# Side-chain swaps in a minibinder against a MarR family regulator

The target was a MarR family transcriptional regulator from Sphingomonadaceae.

Target sequence: MRNSAELLYGQDGPDQRASDVYRALPVKLHQTREAFANAFRPIFLQYDLTDPQWRVLRILGAVEEIDTAALAKRSLLLGPSLSRILRDLHERSLISRRTSEDDARRFFHAITAEGRSLIDKITPRFTPLYERIAEQMGEDEIATLNGLLDKVAAIVSAAGD

Starting binder sequence: MRRFRVRRFELGDRVVYVVDDLDSDDVIPSREIHVLKNGSAYFYVDDDLYHISPSGRVFDLAI

Here is the predicted structure of the unmutated complex.
């Protein structure tokens, strides 16, 4: 069995650098996602939102209303984290809350006109970055990249079986 | 990768979009397209937010 440490740490020869491409892939994907997050975070902060607060507000803009459990699932947030976000957004009048008629411990959340207005202000702020990407990487190059990412995701998911 | 066809019309001083969802073969209802002051717009498909830039490109803003 080949020693996997030799592949992970390299063998200090120039001929071994080609195999390192596959080891770099998870790190490269993480760095790319962080580059997007770092580009967007200043935009959210100008409107006094954190990244997860924006995610919750965005999801609420997609529905008429949604209960807390369904929102936690869609936002990929743990219950205590979501509860703090909902409290903060509600205190800012960006969302509204009502109790279920059948269960007083069940809450439904909806975006307000003020919350919708904030989505309206933030959404065009993403345009310069995405236009710059589109100008420098053309539609064919973006389509190829997305296809390669889908392929990697499918291969990795199947390997877990 | 979700595909859309966007057609932009100027009706007086207003901008109207017709958006075809090429993967579902449906039209995004015009009342569900939020046209903004700068002439751009956004709409949702499920939980995913899509932005129509002033250049007519569509971007997924899911993050």
């Amino acid at each position: 069995m080949r020693n996997s440490a030799e592949l992970l740490y390299g063998q200090d020869g120039p001929d071994q650098r080609a195999s390192d491409v596959y080891r770099a892939l998870p790190v490269k994907l993480h760095q790319t996602r962080e580059a997007f997050a770092n580009a967007f975070r200043p935009i959210f902060l100008q409107y006094d939102l954190t990244d997860p607060q924006w995610r919750v507000l965005r999801i609420l803009g997609a529905v008429e209303e949604i209960d807390t459990a369904a929102l936690a699932k869609r936002s990929l947030l743990l219950g205590p984290s979501l509860s703090r976000i909902l409290r903060d957004l509600h205190e800012r009048s960006l969302i509204s809350r009502r109790t279920s008629e059948d269960d007083a411990r069940r809450f439904f959340h909806a975006i307000t006109a003020e919350g919708r207005s904030l989505i309206d202000k933030i959404t065009p702020r993403f345009t310069p970055l995405y236009e710059r990407i589109a100008e420098q990487m053309g539609e064919d190059e973006i389509a190829t990249l997305n296809g390669l990412l889908d392929k990697v995701a499918a291969i990795v998911s199947a390997a877990g079986d | 990768m979700r595909r859309f066809r966007v057609r932009r019309f100027e009706l007086g001083d207003r901008v109207v979009y017709v958006v075809d969802d090429l993967d579902s073969d449906d039209v995004i209802p015009s009342r569900e397209i939020h046209v903004l002051k700068n002439g751009s717009a956004y709409f949702y498909v499920d939980d995913d937010l899509y932005h129509i830039s002033p250049s007519g490109r569509v971007f997924d803003l899911a993050i």

All structures and binding effects described here were predicted by computer, and none was measured.

## 1. Positions 59 and 60

The first variant put asparagine in place of the binder's Phe59 and serine in place of Asp60, both on strand 7. The starting design, serving as parent, had no reliable docking position, so neither residue had known partners. The variant came out behind in the prediction. It too lacked a settled pose, leaving no contacts to explain the loss.

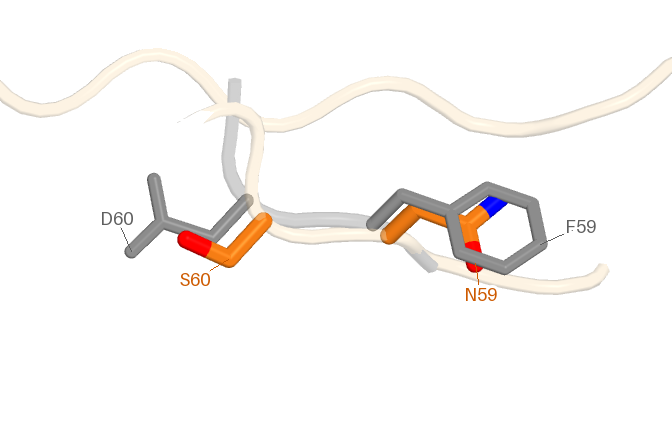
Asn59 and Ser60 in the superposed binders, with old side chains gray and new ones orange; target residues, blue in these close-ups, are too distant to appear. Throughout, dashed lines are the polar contacts of just the one model drawn; the text goes by what most predictions agree on, which may be fewer bonds.

## 2. Position 51

Lysine went in place of the binder's His51 on strand 6, whose partners were unknown. The prediction put this variant behind. The flexible, positive side chain brought no defined binding mode.

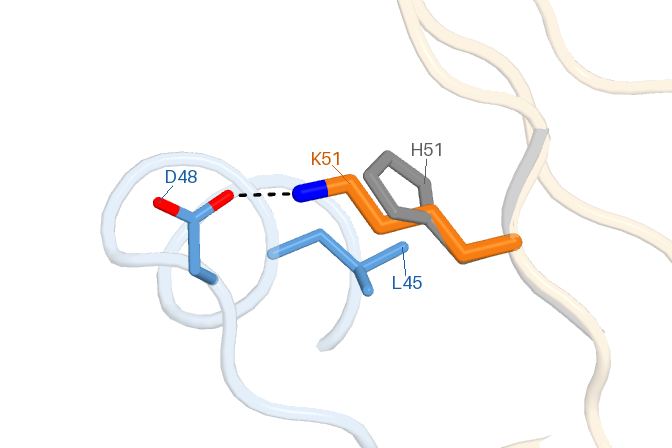
Lysine in place of His51, superposed near target Leu45 and Asp48.

## 3. Position 44

Alanine in place of the binder's Tyr44, also without assigned contacts, cut a strand 5 ring down to a methyl group. It came out behind in the prediction. Lost packing surface may have mattered, but the placement remained too uncertain to tell.

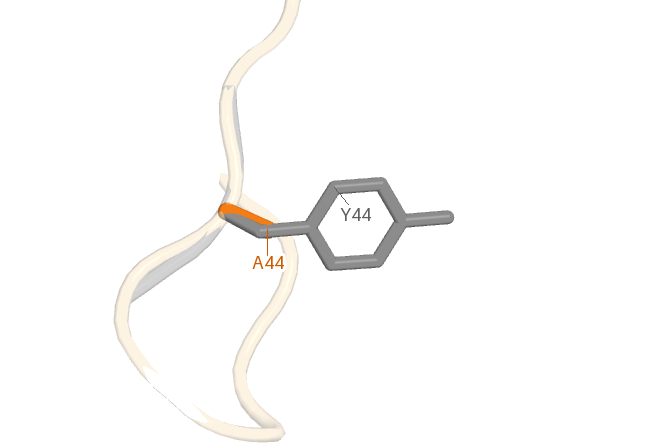
Alanine in place of Tyr44, superposed with no target residue nearby.

## 4. Positions 51, 53, 55 and 59

The binder received arginine in place of His51, asparagine in place of Ser53, histidine in place of Ser55 and leucine in place of Phe59. These sites, spanning strands 6 and 7, had no established partners. Together the swaps fell behind in the prediction, again without a credible pose.

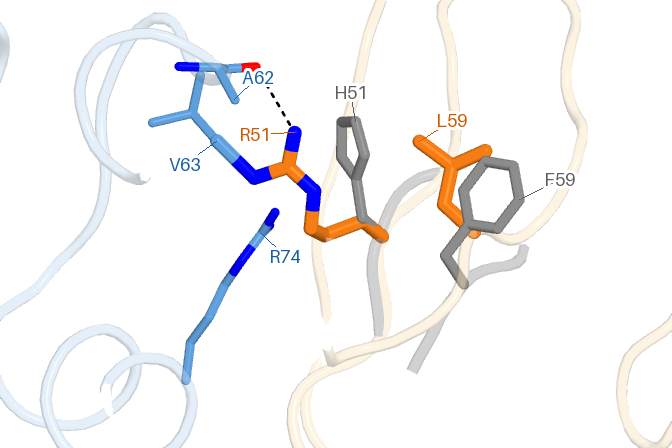
Arg51 and Leu59, superposed near target Ala62, Val63 and Arg74.

## 5. Positions 1, 36, 59 and 63

This variant had tryptophan in place of the binder's Met1, asparagine in place of Leu36, isoleucine in place of Phe59 and aspartate in place of the terminal Ile63. None had known contacts. The prediction left it behind the parent. Two hydrophobic sites had turned polar, but with docking unresolved, no swap could be blamed.

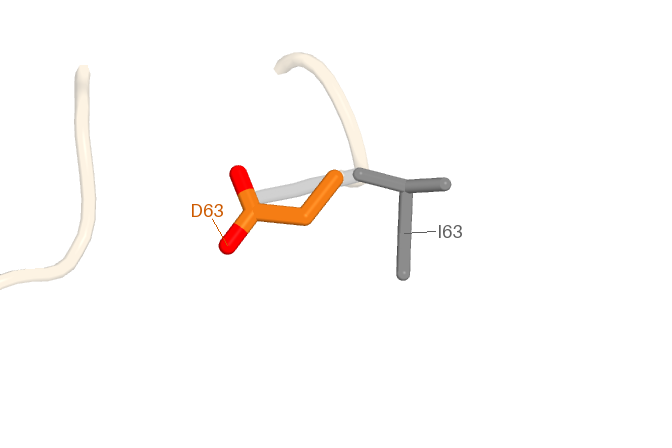
Aspartate in place of Ile63, superposed with no target residue in range.

## 6. Position 57

Histidine was tried in place of the binder's Arg57, on strand 7 and likewise without defined partners. The two designs came out level in the prediction. Neither docked convincingly, so this said little about the value of the charge.

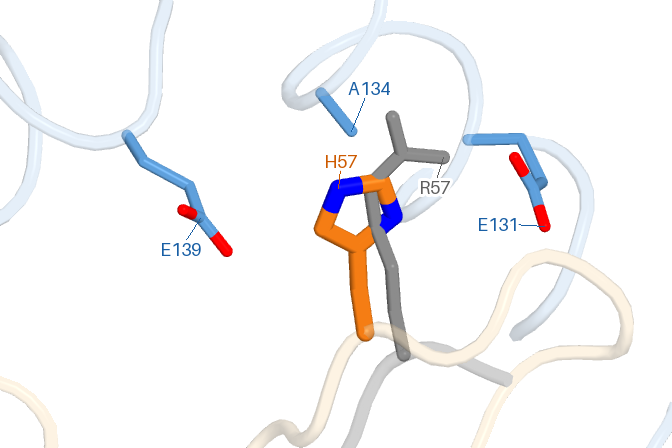
Histidine in place of Arg57, with target Glu131, Ala134 and Glu139.

## 7. Positions 55, 59, 61 and 62

Near the binder's C terminus, where contacts were still undefined, arginine went in place of Ser55, tyrosine in place of Phe59, isoleucine in place of Leu61 and glycine in place of Ala62. The combination finished behind in the prediction. It yielded no dependable interface from which to read a cause.

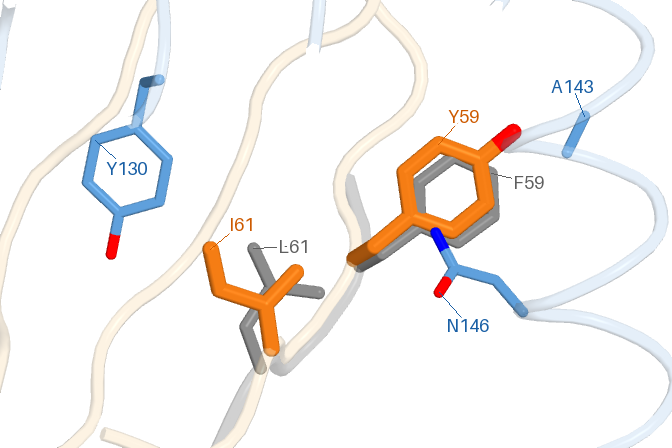
Ile61 and Tyr59, superposed near target Tyr130, Ala143 and Asn146.

## 8. Positions 60 and 63

Arginine in place of the binder's Asp60 reversed a charge on strand 7, and phenylalanine in place of Ile63 added a ring to the tail. Neither old residue had assigned partners. This variant came out ahead in the prediction and became the parent.

A defined pose now emerged. Phe63 nestled against target Phe36, Ala37, Phe40 and Phe44, and its backbone hydrogen-bonded to target Trp54 and Arg58. Arg60 only grazed target Tyr130. A ring anchored in an aromatic pocket seemed the likelier explanation, although the swaps were never separated.

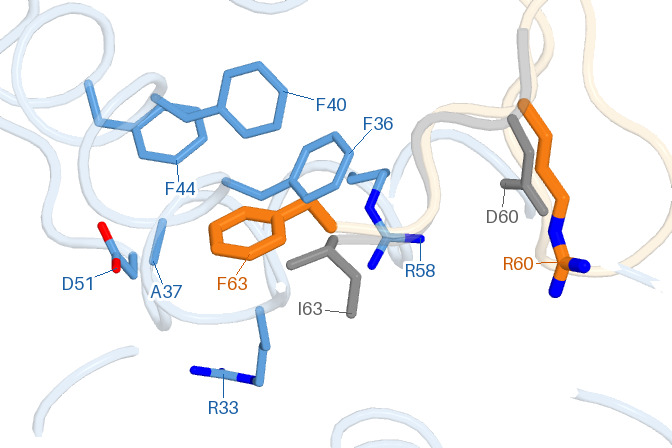
Phe63 and Arg60, with target Arg33, Phe36, Ala37, Phe40, Phe44, Asp51 and Arg58.

## 9. Positions 42, 49, 60 and 61

The binder took phenylalanine in place of Tyr42, isoleucine in place of Leu49, methionine in place of Arg60 and glutamine in place of Leu61. Tyr42 had rested on target Ile119, Asp120 and Thr123, hydrogen-bonding to Asp120. Leu49 had met target Arg58, Arg60 had brushed Tyr130, and Leu61 had covered Phe126 and Tyr130.

The variant fell far behind in the prediction, and the defined pose disappeared. Removing the tyrosine hydroxyl or pressing a polar amide against aromatic rings could each have contributed.

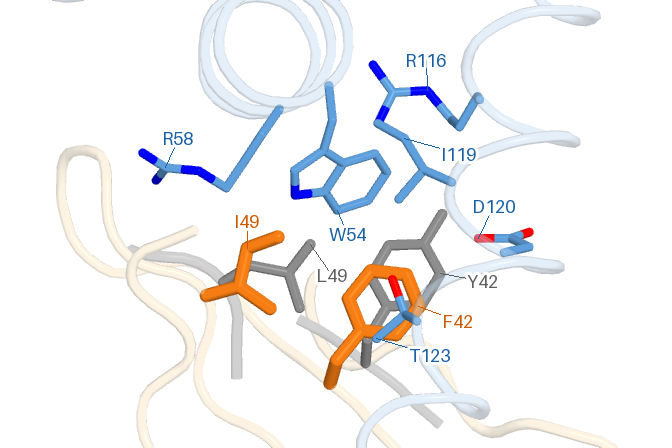
Phe42 and Ile49, with target Trp54, Arg58, Arg116, Ile119, Asp120 and Thr123.

## 10. Positions 36, 44, 47 and 61

Here the binder had methionine in place of Leu36, phenylalanine in place of Tyr44, threonine in place of Asp47 and isoleucine in place of Leu61. On the target, Leu36 had touched Asp120 and Pro124, while Tyr44 had lain against Arg58, Gly61 and Ala62, hydrogen-bonding to the Arg58 backbone. Asp47 had formed a salt bridge with target Arg74, and Leu61 had contacted Phe126 and Tyr130.

The prediction was about even, and the parent stayed. Met36, Phe44 and Ile61 preserved the packing, though the hydroxyl's bond was gone. Thr47 touched target Ile59, Ala62 and Arg74 and made a backbone hydrogen bond with Arg58. Binder Asp46 took over the salt bridge, and Leu49 reached target Trp54, so gains may have offset losses.

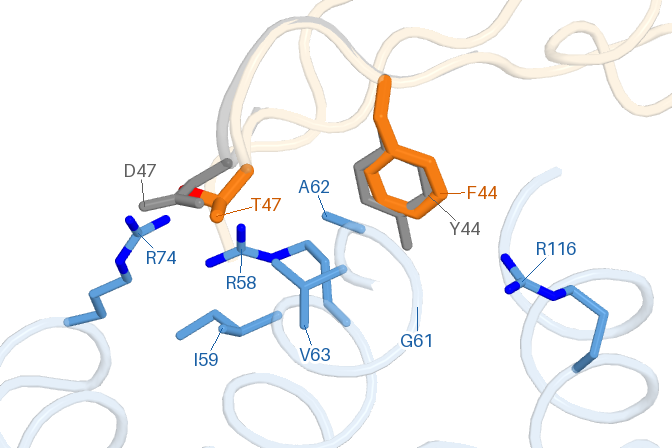
Phe44 and Thr47, with target Arg58, Ile59, Gly61, Ala62, Val63, Arg74 and Arg116.

## 11. Position 47

Tyrosine went in place of the binder's Asp47, the loop residue paired with target Arg74. The swap moved ahead in the prediction and was carried forward. The ring spread over target Ile59, Val63 and Ile66 while still touching Arg74. Covering this hydrophobic patch was apparently worth more than the salt bridge.

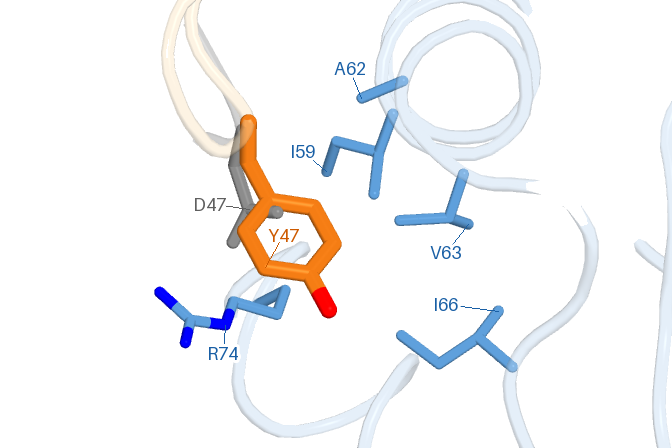
Tyrosine in place of Asp47, with target Ile59, Ala62, Val63, Ile66 and Arg74.

## 12. Position 34

Phenylalanine was put in place of the binder's His34, which leaned on target Arg116 from strand 4. In the prediction it came out far behind, with no reliable pose. Histidine's smaller, polar ring may have suited the site better, but that lone contact did not explain so large a drop.

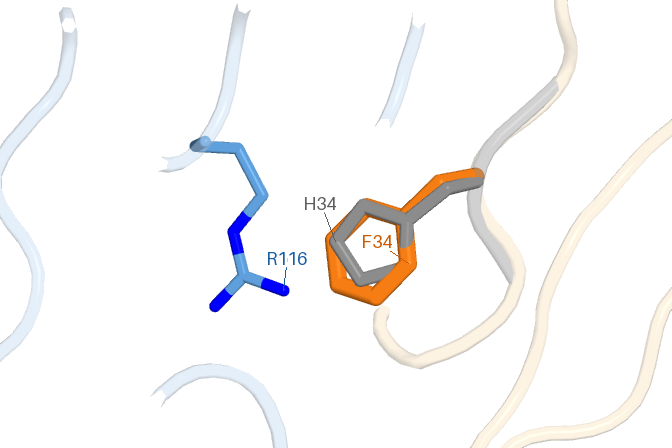
Phenylalanine in place of His34, superposed beside target Arg116.

## 13. Positions 2, 47, 49 and 59

The binder carried lysine in place of Arg2, serine in place of Tyr47, tryptophan in place of Leu49 and alanine in place of Phe59. Arg2 had paired with target Glu139, and Tyr47 had covered the patch around target Ile59. Leu49 had touched target Trp54 and Arg58, and Phe59 had met Tyr130 and Glu131.

The prediction placed this variant far behind, and its docking became uncertain. Two interface rings were gone and the tryptophan may have crowded its site, though their separate effects were unknown.

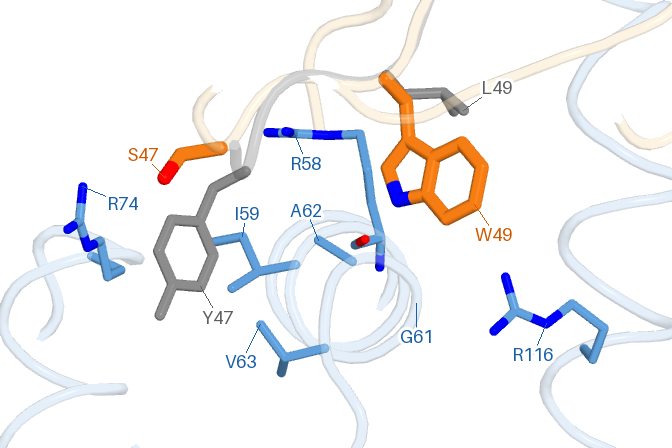
Ser47 and Trp49, superposed near target Arg58, Ile59, Gly61, Ala62, Val63, Arg74 and Arg116.

## 14. Position 47

Arginine was tested in place of the binder's Tyr47, which contacted target Ile59, Val63, Ile66 and Arg74. It ended far behind in the prediction. Arg47 retained only Val63 and Arg74, and binder Tyr44 lost its hydrogen bond to the target's Arg58 backbone. Reduced hydrophobic cover and repulsion from Arg74 probably both hurt.

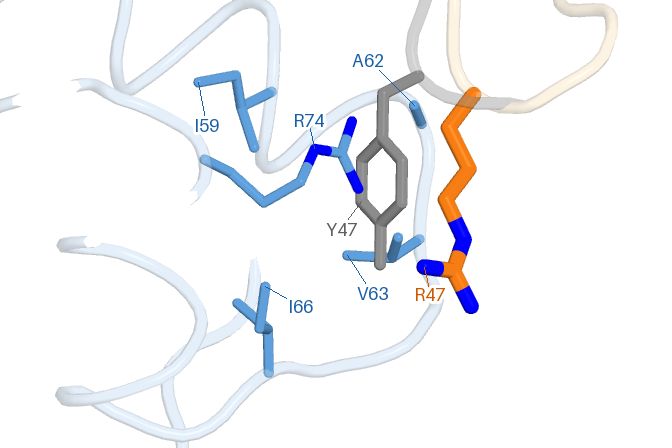
Arginine in place of Tyr47, with target Ile59, Ala62, Val63, Ile66 and Arg74.

## 15. Position 61

Isoleucine in place of the binder's Leu61 was now tried alone. In this parent, the leucine touched target Thr123, Phe126 and Tyr130 and made a backbone hydrogen bond with Arg58. The variant came out ahead in the prediction and became the parent.

Ile61 kept only the two aromatic partners, while binder His51 gained contact with target Thr127. The branch nearer the backbone may have helped seat the neighboring strands, but the contacts did not clearly explain the gain.

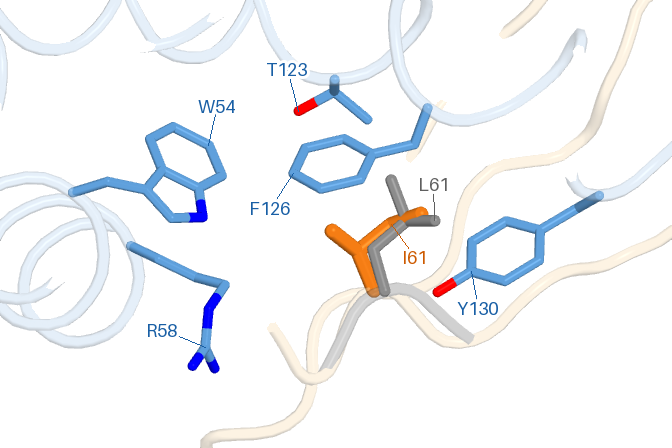
Isoleucine in place of Leu61, with target Trp54, Arg58, Thr123, Phe126 and Tyr130.

## 16. Positions 25, 38, 46 and 59

The binder received glycine in place of Asp25, aspartate in place of Asn38, glutamate in place of Asp46 and tyrosine in place of Phe59. Asp25 and Asn38 had no lasting contacts, Asp46 skimmed target Ala62, and Phe59 lay on target Thr127, Tyr130 and Glu131. The set pulled ahead in the prediction and was kept.

Tyr59 preserved the packing and added a hydrogen bond to target Glu131. Gly25 stayed clear of the target, Asp38 and Glu46 just grazed its Pro124 and Ala62, respectively, and binder Arg57 lost contact with target Ala134. The new hydroxyl was a plausible cause, but was not tested alone.

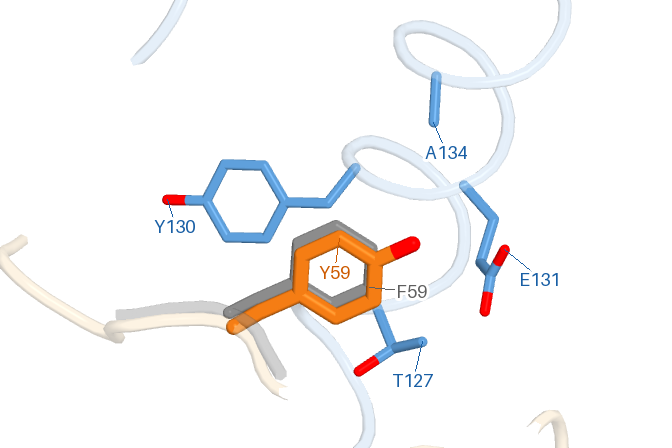
Tyrosine in place of Phe59, with target Thr127, Tyr130, Glu131 and Ala134.

## 17. Position 23

Glutamine went in place of the binder's Asp23, a loop residue without persistent target contacts. The prediction was essentially unchanged, and the parent was retained. Gln23 also stayed off the interface, which probably explained the indifference.

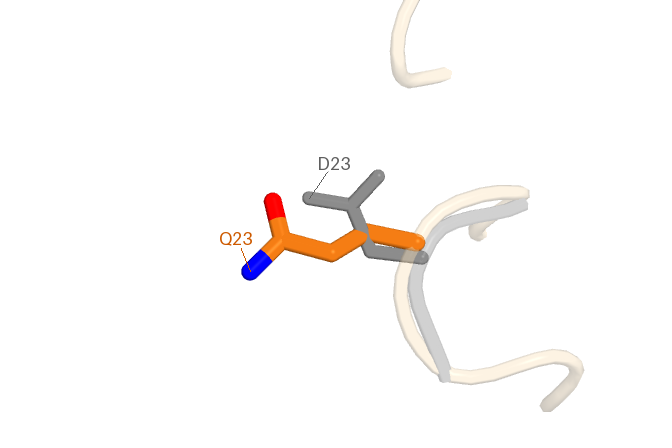
Glutamine in place of Asp23, with no target residue nearby.

## The resulting design

Variant 16 was the best overall, far ahead of the start in the prediction and with a confidently modelled interface. It carried Gly25, Asp38, Glu46, Tyr47, Tyr59, Arg60, Ile61 and Phe63.

Final binder sequence: MRRFRVRRFELGDRVVYVVDDLDSGDVIPSREIHVLKDGSAYFYVEYDLYHISPSGRVYRIAF

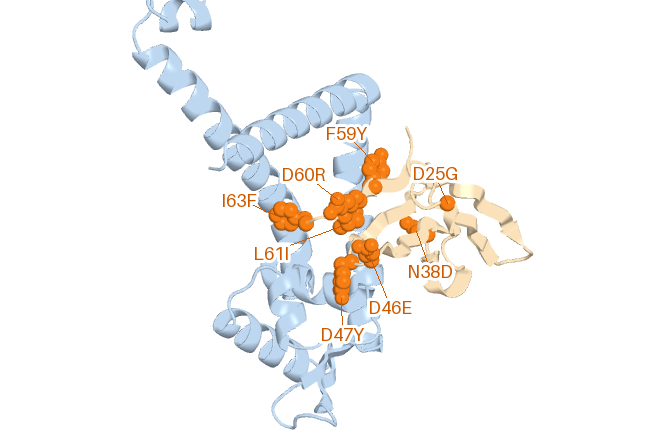
The final complex, with the target pale blue, the binder pale orange and side chains that differ from the start as orange spheres.

## What the predictions favored

The favored designs offered rings to two hydrophobic sites. Binder Phe63 sat among target Arg33, Phe36, Ala37, Phe40 and Phe126, with its backbone bonded to Trp54 and Arg58. Binder Tyr47 covered target Ile59, Ala62, Val63 and Ile66 beside Arg74. Aliphatic side chains added packing: the binder's Ile61, preferred over leucine, met target Phe126, its Leu49 met Trp54, Arg58 and Thr123, and its Leu36 met Asp120 and Pro124.

Polar groups matched the remaining surface, though their individual worth was not established. Binder Tyr42 hydrogen-bonded to target Asp120, Tyr44 to the Arg58 backbone and His51 to Thr127. Target Glu131 drew hydroxyls from binder Ser53, Ser55 and Tyr59, and target Glu139 paired with binder Arg57.

The clearest things to avoid were arginine at binder position 47, beside target Arg74, and phenylalanine in place of binder His34, against target Arg116. Less certainly, since the swaps came in groups, the predictions argued against shrinking the binder's rings at 47 and 59, enlarging Leu49, removing the Tyr42 hydroxyl or making position 61 polar.